The target is a peptidase S24/S26A/S26B/S26C domain-containing protein from Alphaproteobacteria.

Target sequence: MSVSPFPSRSWAFEFCCGFPSPADDWIEDAIDVSRLVVTNPAATFLWRASGDCMTPTILDGDYLVCDRSLAPVSGEVVVAVVDGEPTVKRLTYVAGRPALSHDNPRALPFTPDPQSEISIWGVVAWSLRAHRPNR

Starting minibinder sequence: QIDIDELSVKKVERLLRRAGRGEGKPAYYNPETILGYAFAFLFAEHYKKAKKEDKEFLKEQIKMILEMFPGVAEAIENN

Backbone model:
Amino acid sequence: MSVSPFPSRSWAFEFCCGFPSPADDWIEDAIDVSRLVVTNPAATFLWRASGDCMTPTILDGDYLVCDRSLAPVSGEVVVAVVDGEPTVKRLTYVAGRPALSHDNPRALPFTPDPQSEISIWGVVAWSLRAHRPNR
Amino acid sequence: QIDIDELSVKKVERLLRRAGRGEGKPAYYNPETILGYAFAFLFAEHYKKAKKEDKEFLKEQIKMILEMFPGVAEAIENN
């Protein structure tokens, strides 16, 4: 037996609570979504992605929610600072050692100068993509 | 020009509610603009409650939100 949480939850809400104005629902839902994706505003930086090195994971123009209070975990997307310049990379740990890579299989491998200064600045917890962007 | 120190949570909330009711120009209904309002509201809410050491960071994030979502800044200036 499989159970779908969305139809029953939606239906029960409409049945029990009536029908609030669609406009009022959207505002409260937008605020609730912002609280979901930004859990620590004092450590969160919003970023707008540019370029294609993380395609298809992150596209040019995507909004990134970067949280500096999170400890990075292998497999996560991070903002790294490479010689003072912020960039978005995939973090993996190989034998306990960090490695950074592009997600785009068509991009040249990330091969920094061995003397480059590299630090992980924050974890990209969310990316948000508008399919109907502001013109 | 918007003065972040004078920005109030109540003003941002009023603008969000106007946009949700369909008031103002059609740009207010754009999902990106609504997202920008929600982020501005969230950060402004935390800014007013924040410890002294966090206030400058939050103020800078609000500035970046307004630059990132120019429809929000325009709506605040025109209302």

All structures and effects described here are predictions from models, and none has been checked by experiment.

The first trial puts tryptophan in place of the binder's Leu58, in its third helix. Predicted affinity decreases. Leucine rests against the target's Pro41, whereas the variant cannot be placed reliably on the target. The indole ring may be too large for that space, and the starting design remains the running best.

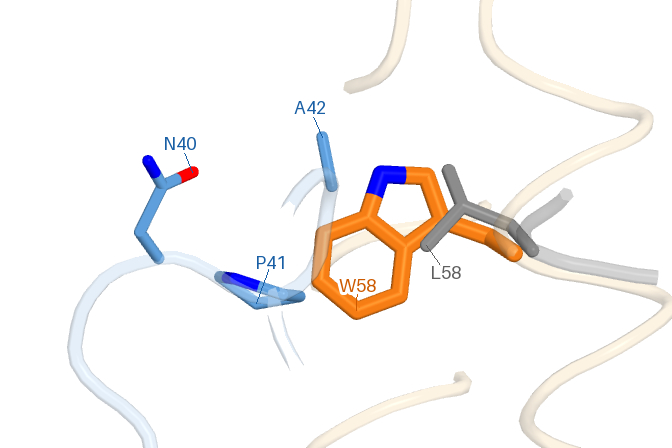
Tryptophan in place of Leu58, overlaid on the earlier pose near target Asn40, Pro41 and Ala42, with the old side chain gray, the new one orange and target residues blue. Here and below, any dashes link polar atoms that lie close in one sampled model; the text goes by what most predictions agree on, which may be fewer bonds.

The second trial combines leucine in place of Ala38, in the second helix, with tyrosine in place of Met68, in the third. This variant is expected to be a weaker binder. Ala38 lies against the target's Ala30, and Met68 against its Leu46, Trp47 and Tyr63. With the replacements, no dependable binding arrangement emerges. Either a larger side chain at 38 or a rigid ring at 68 could disturb the fit.

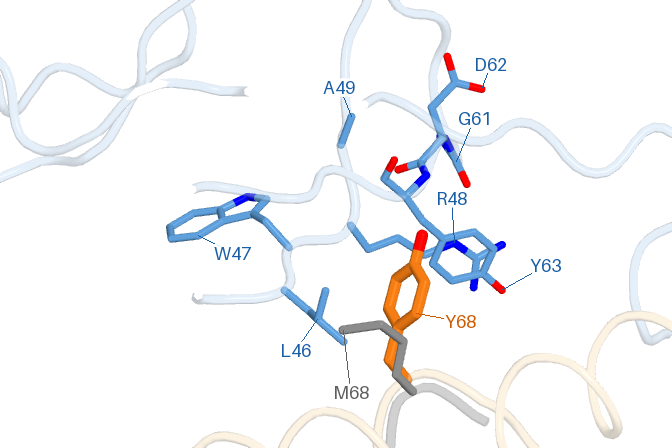
Tyrosine in place of Met68, overlaid on the earlier pose near target Leu46, Trp47, Arg48 and Tyr63.

Next come glutamine in place of Asn30, in a binder loop, and serine in place of Gln61, in the third helix. Predicted affinity increases. Asn30 hydrogen bonds to the target's Asn134, while Gln30 has no lasting contact. Gln61 leans on the target's Phe45; the shorter serine instead meets Leu46 and hydrogen bonds to its backbone.

The binder also shifts, gaining a hydrogen bond from its His46 to the backbone of target Pro41 and losing one from its Glu32 to target Tyr63. A small side chain at 61 may let the helix settle against the target's strand, though the effects of the replacements cannot be separated. Both enter the running best.

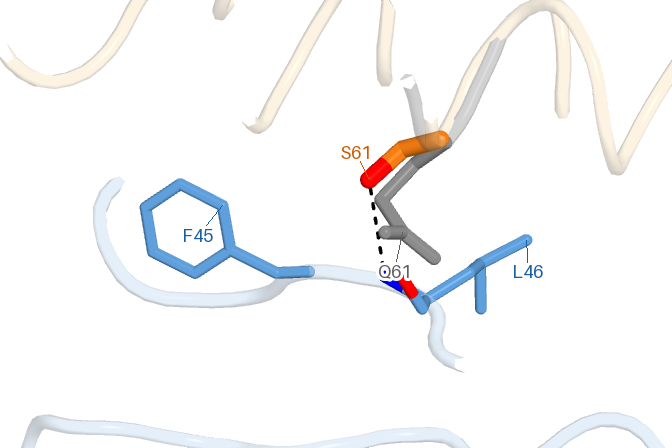
Serine in place of Gln61 beside target Phe45 and Leu46, with the old binder overlaid on the new pose.

Arginine in place of Leu35, in the second helix, is tried with aspartate in place of Phe57, in the third. The pair is expected to reduce affinity sharply. In the running best, Leu35 touches the target's Ser34, and Phe57 sits among its Phe45, Trp47 and Trp121. The variant's position is uncertain. Both replacements put charge where a hydrophobic side chain meets the target, and burying a charge is usually costly.

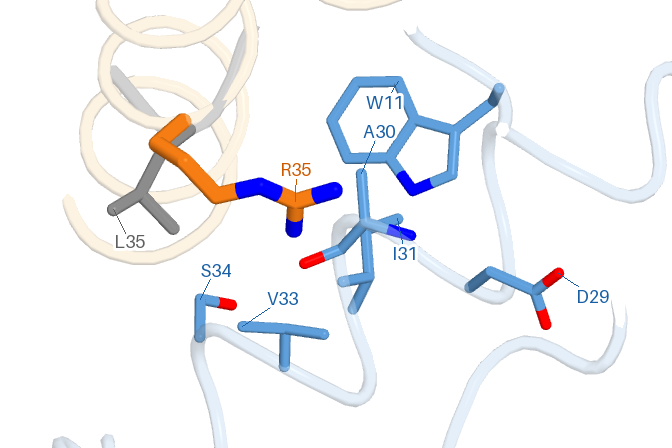
Arginine in place of Leu35, overlaid on the earlier pose near target Ala30, Ile31, Val33 and Ser34.

The fifth trial has leucine in place of Ala38 and threonine in place of Ser61. Predicted affinity decreases steeply. Ala38 fits against the target's Ala30 and Ile31, and Ser61 bonds to the backbone of its Leu46, but the variant finds no convincing pose. Both replacements add bulk at close quarters. Leu38 has now appeared in two weaker variants, which casts suspicion on it without isolating it.

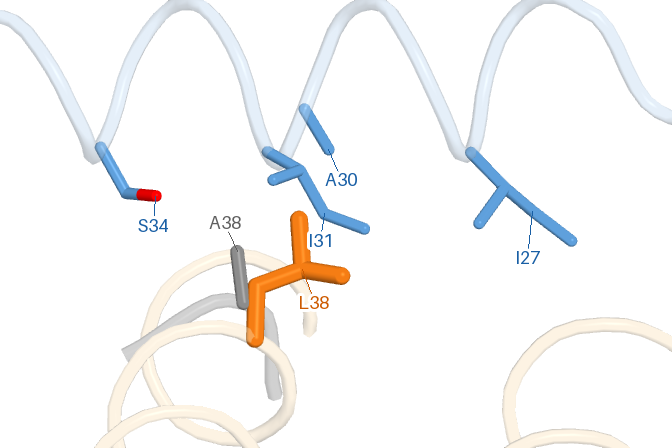
Leucine in place of Ala38, overlaid on the earlier pose near target Ile27, Ala30, Ile31 and Ser34.

With tyrosine in place of Phe39, in the second helix, and tryptophan in place of Leu58, the design is expected to be a much weaker binder. Phe39 covers the target's Ser34, Val37 and Val38, and Leu58 now adjoins its Phe45. The model cannot settle on a complex for the variant. Trp58 was already unfavorable alone, so this says little about the added hydroxyl at 39.

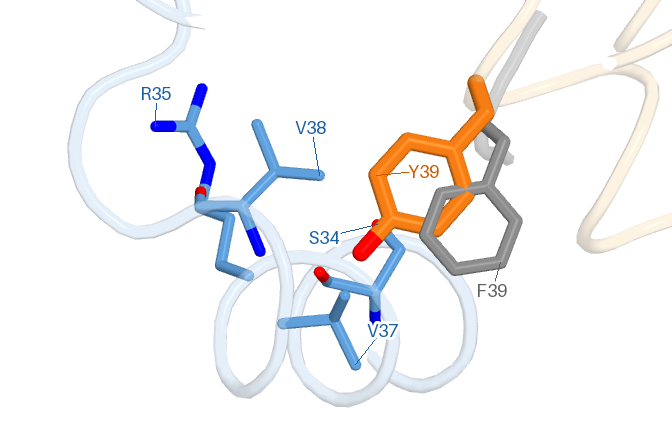
Tyrosine in place of Phe39, overlaid on the earlier pose near target Ser34, Arg35, Val37 and Val38.

The seventh trial pairs leucine in place of Pro31, at the start of the second helix, with serine in place of Met68. A large decrease in affinity is predicted. Pro31 has no persistent target contact, while Met68 reaches the target's Tyr63 and Leu128. The variant has no well-defined placement. Serine is probably too short and polar to substitute for methionine, and losing proline may also alter how the helix begins.

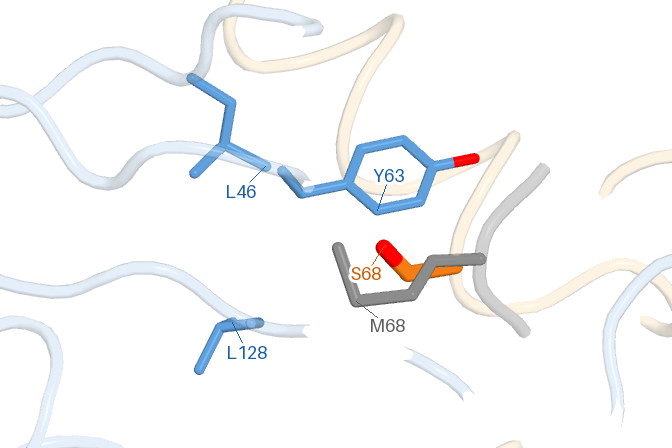
Serine in place of Met68, overlaid on the earlier pose near target Leu46, Tyr63 and Leu128.

Tyrosine in place of Phe43, in the second helix, is expected to enhance affinity. Phenylalanine lies along the target's Thr44, Phe45 and Leu46. Tyrosine instead rests on Val38 and Pro41 and hydrogen bonds to the backbone of Thr44. The gain plausibly comes from keeping an aromatic ring while adding a polar group that has a partner.

The pose moves again, bringing binder Gln30 against target Asn134 and binder Glu32 against target Tyr63 and Ala130, while the binder's His46 loses its hydrogen bond. Tyr43 joins the running best.

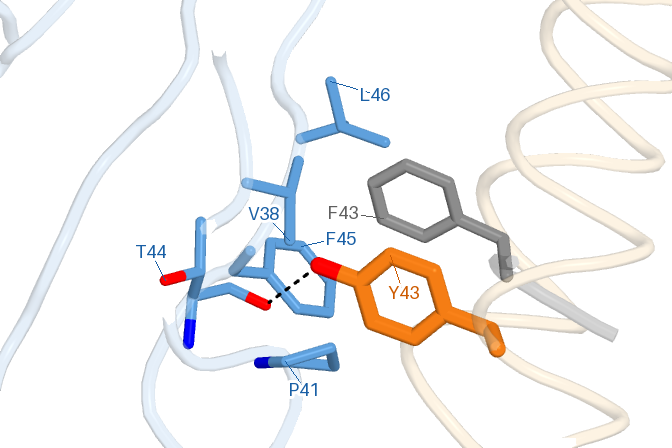
Tyrosine in place of Phe43 beside target Val38, Pro41, Thr44, Phe45 and Leu46.

With leucine in place of Met64, in the third helix, predicted affinity decreases. Both side chains touch the target's Phe45, so the visible differences lie elsewhere: binder Phe57 loses target Arg68 and Trp121, and binder Ser61 loses target Phe45. Leucine's shape may change how the helix sits, loosening contacts one and two turns away.

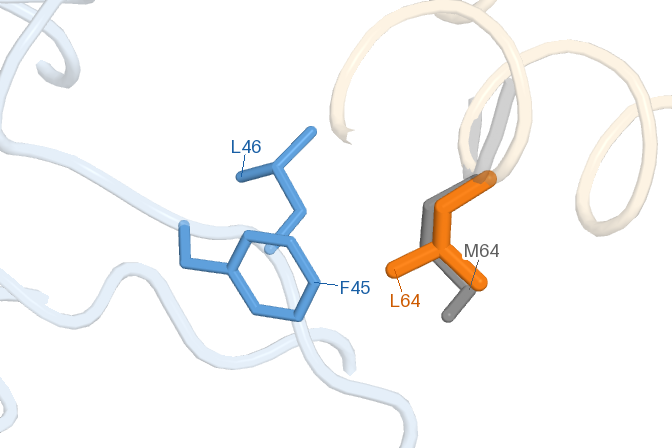
Leucine in place of Met64 beside target Phe45 and Leu46.

The tenth trial puts tyrosine in place of Phe57, and predicted affinity decreases greatly. In the running best, Phe57 nestles among the target's Ala42, Ala43, Thr44, Phe45, Arg68 and Trp121. With tyrosine, the binding arrangement becomes unreliable. The same added hydroxyl that suits position 43 may find no room or partner in this pocket.

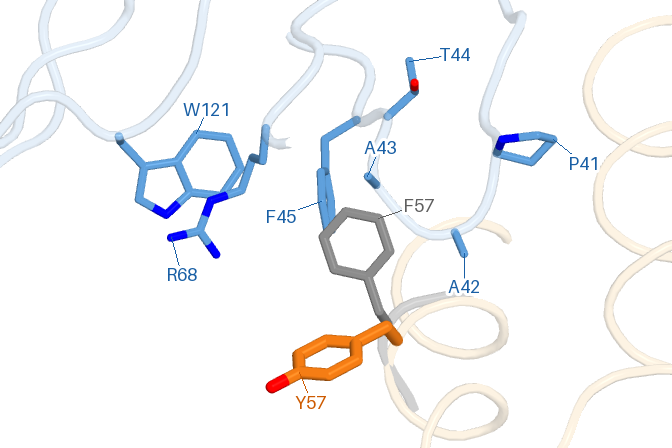
Tyrosine in place of Phe57 among target Ala42, Ala43, Thr44, Phe45, Arg68 and Trp121.

Leucine in place of Phe57 is expected to make a far weaker binder. It only grazes the target's Ala42, leaving the rest of the pocket untouched. Along the same helix, Ser61 and Met64 lose target Phe45, and Met68 loses target Arg48. Taken with the tyrosine result, this suggests that the site needs phenylalanine's size and flat shape as well as its hydrophobicity.

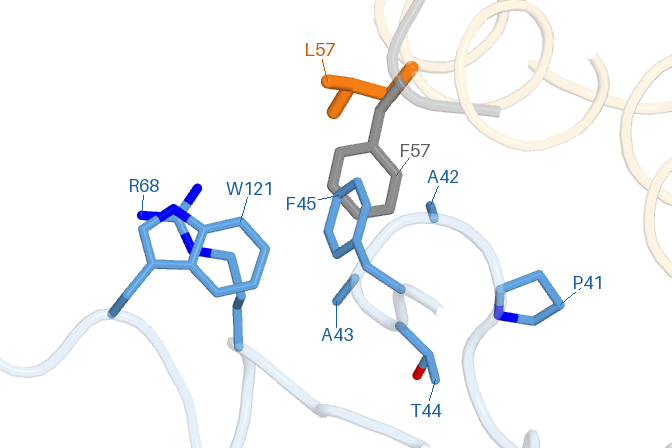
Leucine in place of Phe57 among target Ala42, Ala43, Thr44, Phe45, Arg68 and Trp121.

Leucine in place of Phe39 comes next, together with asparagine in place of Glu60, in the third helix. They are expected to reduce affinity substantially. Phe39 now spans the target's Ser34, Val37, Val38, Leu46 and Leu128, whereas Glu60 only brushes its Phe45. No trustworthy pose remains. Losing the broad ring seems the likelier cause, although Asn60 may contribute.

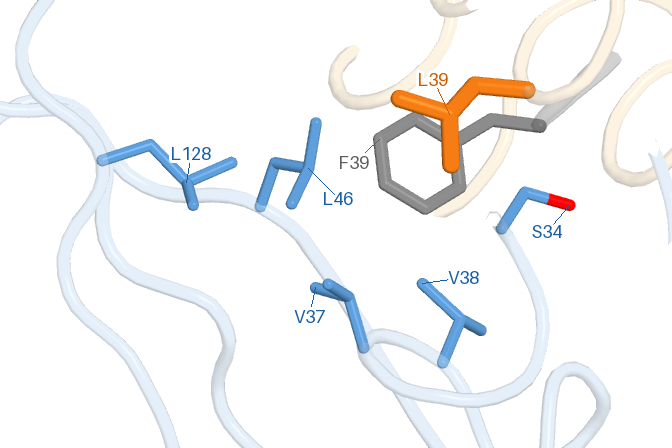
Leucine in place of Phe39 near target Ser34, Val37, Val38, Leu46 and Leu128.

The thirteenth trial uses methionine in place of Tyr43 and valine in place of Ile65, in the third helix. The result is expected to be a weaker binder. Methionine gives up tyrosine's hydrogen bond and ring contacts, merely skimming the target's Thr44 and Leu46. Valine, a carbon shorter than isoleucine, no longer stays against target Leu46. Binder Ser61 gains a hydrogen bond to the backbone of target Thr44, apparently too little to compensate.

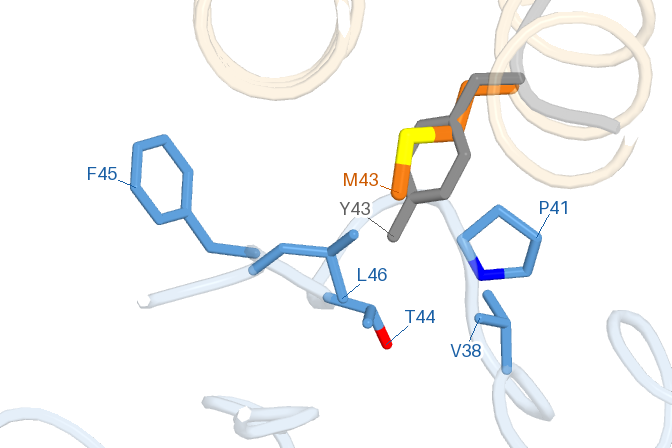
Methionine in place of Tyr43 beside target Val38, Pro41, Thr44, Phe45 and Leu46.

Phenylalanine in place of Tyr43 and glutamine in place of Ser61 restore two starting residues. Predicted affinity decreases markedly. Phe43 still meets the target's Val38, Pro41 and Thr44 but cannot make the hydrogen bond. Gln61 touches target Phe45, as serine does, yet binder Phe57 loses target Thr44, Arg68 and Trp121. Since Gln30 is still present, the advantage of the running best appears to depend on Tyr43, Ser61 or both.

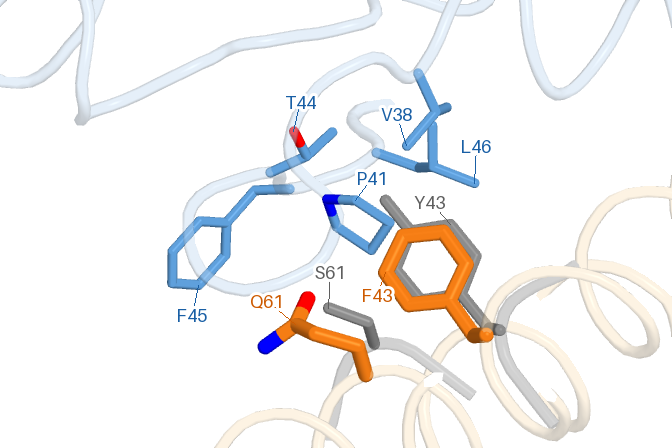
Phenylalanine in place of Tyr43 and glutamine in place of Ser61 near target Val38, Pro41, Thr44, Phe45 and Leu46.

Glutamine in place of Phe39 is expected to reduce affinity severely. The ring covers a largely nonpolar patch that includes the target's Val37, Val38, Leu46 and Leu128, and without it the binder cannot be positioned with any certainty. A polar amide probably suits this surface poorly. Because this replacement is made alone, it shows that position 39 matters in its own right.

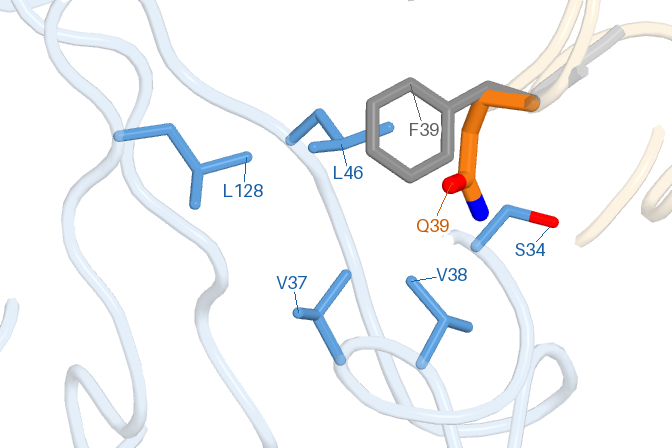
Glutamine in place of Phe39, overlaid on the earlier pose near target Ser34, Val37, Val38, Leu46 and Leu128.

The sixteenth trial combines leucine in place of Gly20, in the first helix, with asparagine in place of Met64. This design is expected to be a stronger binder. Glycine scarcely meets the target's Trp26, whereas leucine lies against its Ile27 and is generally better suited to a helix. Asparagine keeps methionine's contact with target Phe45 and adds a hydrogen bond to the backbone of Leu46, which the leucine tried at 64 could not supply through its side chain.

Binder Ile34, Ala38 and Met68 lose contact with target Trp26, Ala30 and Arg48, respectively. Either new interaction, or both, may outweigh those losses, and the pair is carried into the running best.

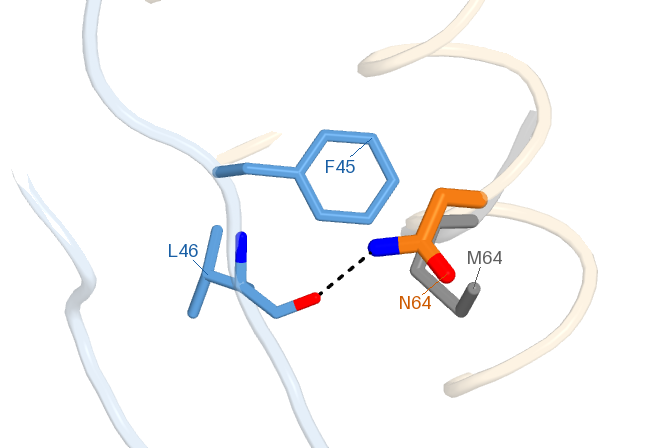
Asparagine in place of Met64 beside target Phe45 and Leu46.

With tryptophan in place of Glu13, in the first helix, and leucine in place of Ile34, in the second, predicted affinity decreases sharply. Tryptophan turns a glancing contact with the target's Ile27 into a fuller one, and binder Glu32 gains a salt bridge with target Arg48. Neither side chain at 34 holds a target contact. These contacts do not explain the decrease, a reminder that added interactions do not guarantee a better design.

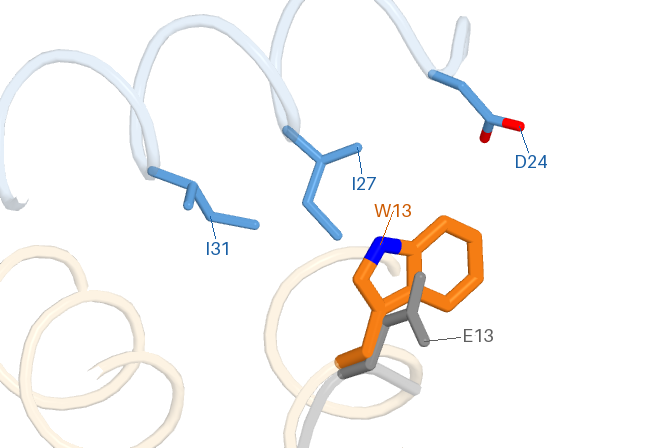
Tryptophan in place of Glu13 near target Asp24, Ile27 and Ile31.

Alanine in place of the binder's His46, in the second helix, leaves predicted affinity essentially unchanged. Both residues touch the target's Pro41, so the imidazole ring seems to add little in this pose. The running best keeps histidine.

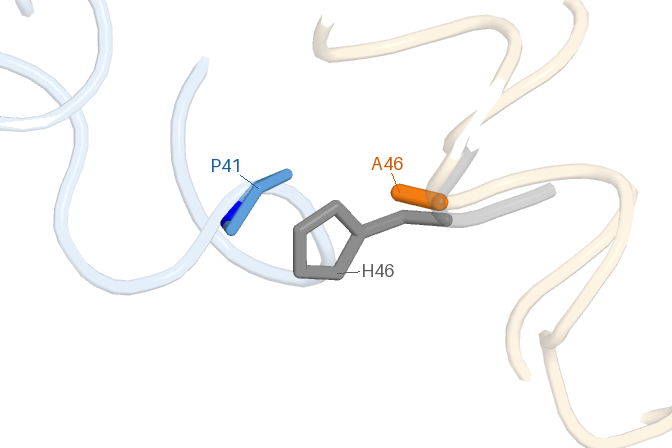
Alanine in place of His46 beside target Pro41.

Valine in place of Leu15, in the first helix, is tried with leucine in place of Ile34. The combination is expected to reduce affinity. Neither position engages the target consistently, before or after, and binder Arg21 gains a contact with target Ala23. The interface offers no explanation, so the cause may lie within the binder, perhaps in valine's lower helix propensity or in altered packing around Leu34.

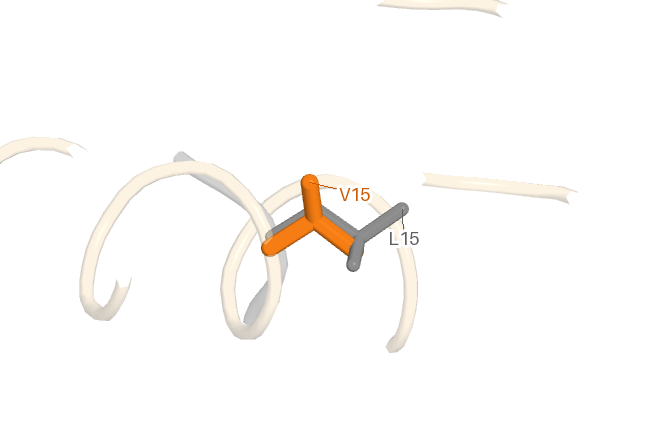
Valine in place of Leu15, with no target residue near enough to be drawn.

The best design overall comes from the sixteenth trial and carries Leu20, Gln30, Tyr43, Ser61 and Asn64. Its interface is modelled with confidence, and it is expected to be a much stronger binder than the starting design.

Final sequence: QIDIDELSVKKVERLLRRALRGEGKPAYYQPETILGYAFAFLYAEHYKKAKKEDKEFLKESIKNILEMFPGVAEAIENN

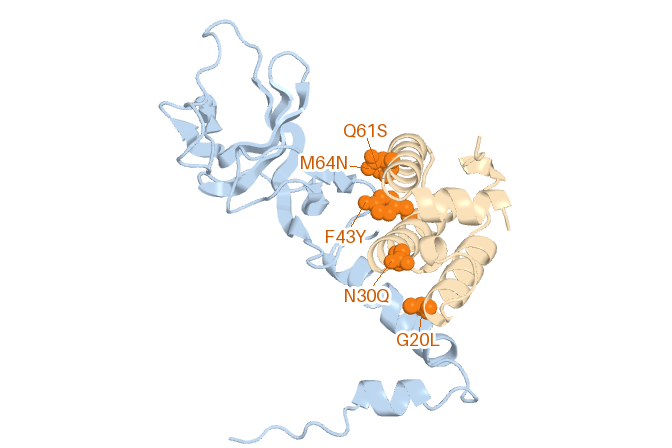
The final complex, with the target pale blue, the binder pale orange and the side chains that differ from the start shown as orange spheres.

Against this target, the predictions favor phenylalanine at binder positions 39 and 57. The first covers the target's Val37, Val38, Leu46 and Leu128, and the second fills the pocket beside its Phe45 and Trp121. They also favor polar groups that reach the target's backbone, with Tyr43 bonding to Thr44 and Asn64 to Leu46. Serine suits position 61, although its benefit, like those of Asn64 and Leu20, appears only in combination.

Around these, the favored design keeps hydrophobic Leu16, Leu20 and Phe41 along the target's Ile27 and Ile31, Leu42 and Leu58 by its Pro41, and Ile65 and Met68 on its Leu46. Binder Glu32 and Thr33 hydrogen bond to target Tyr63 and Asn134, respectively, and binder Glu45 forms a salt bridge with target Arg35, though these polar residues were never varied. Binder position 46 tolerates alanine.

The predictions disfavor either shrinking Phe57 or adding a hydroxyl to it, as well as glutamine at 39, tryptophan at 58 and leucine at 64. Paired trials also counsel caution with extra bulk at 38, leucine at 34 and the loss of methionine at 68.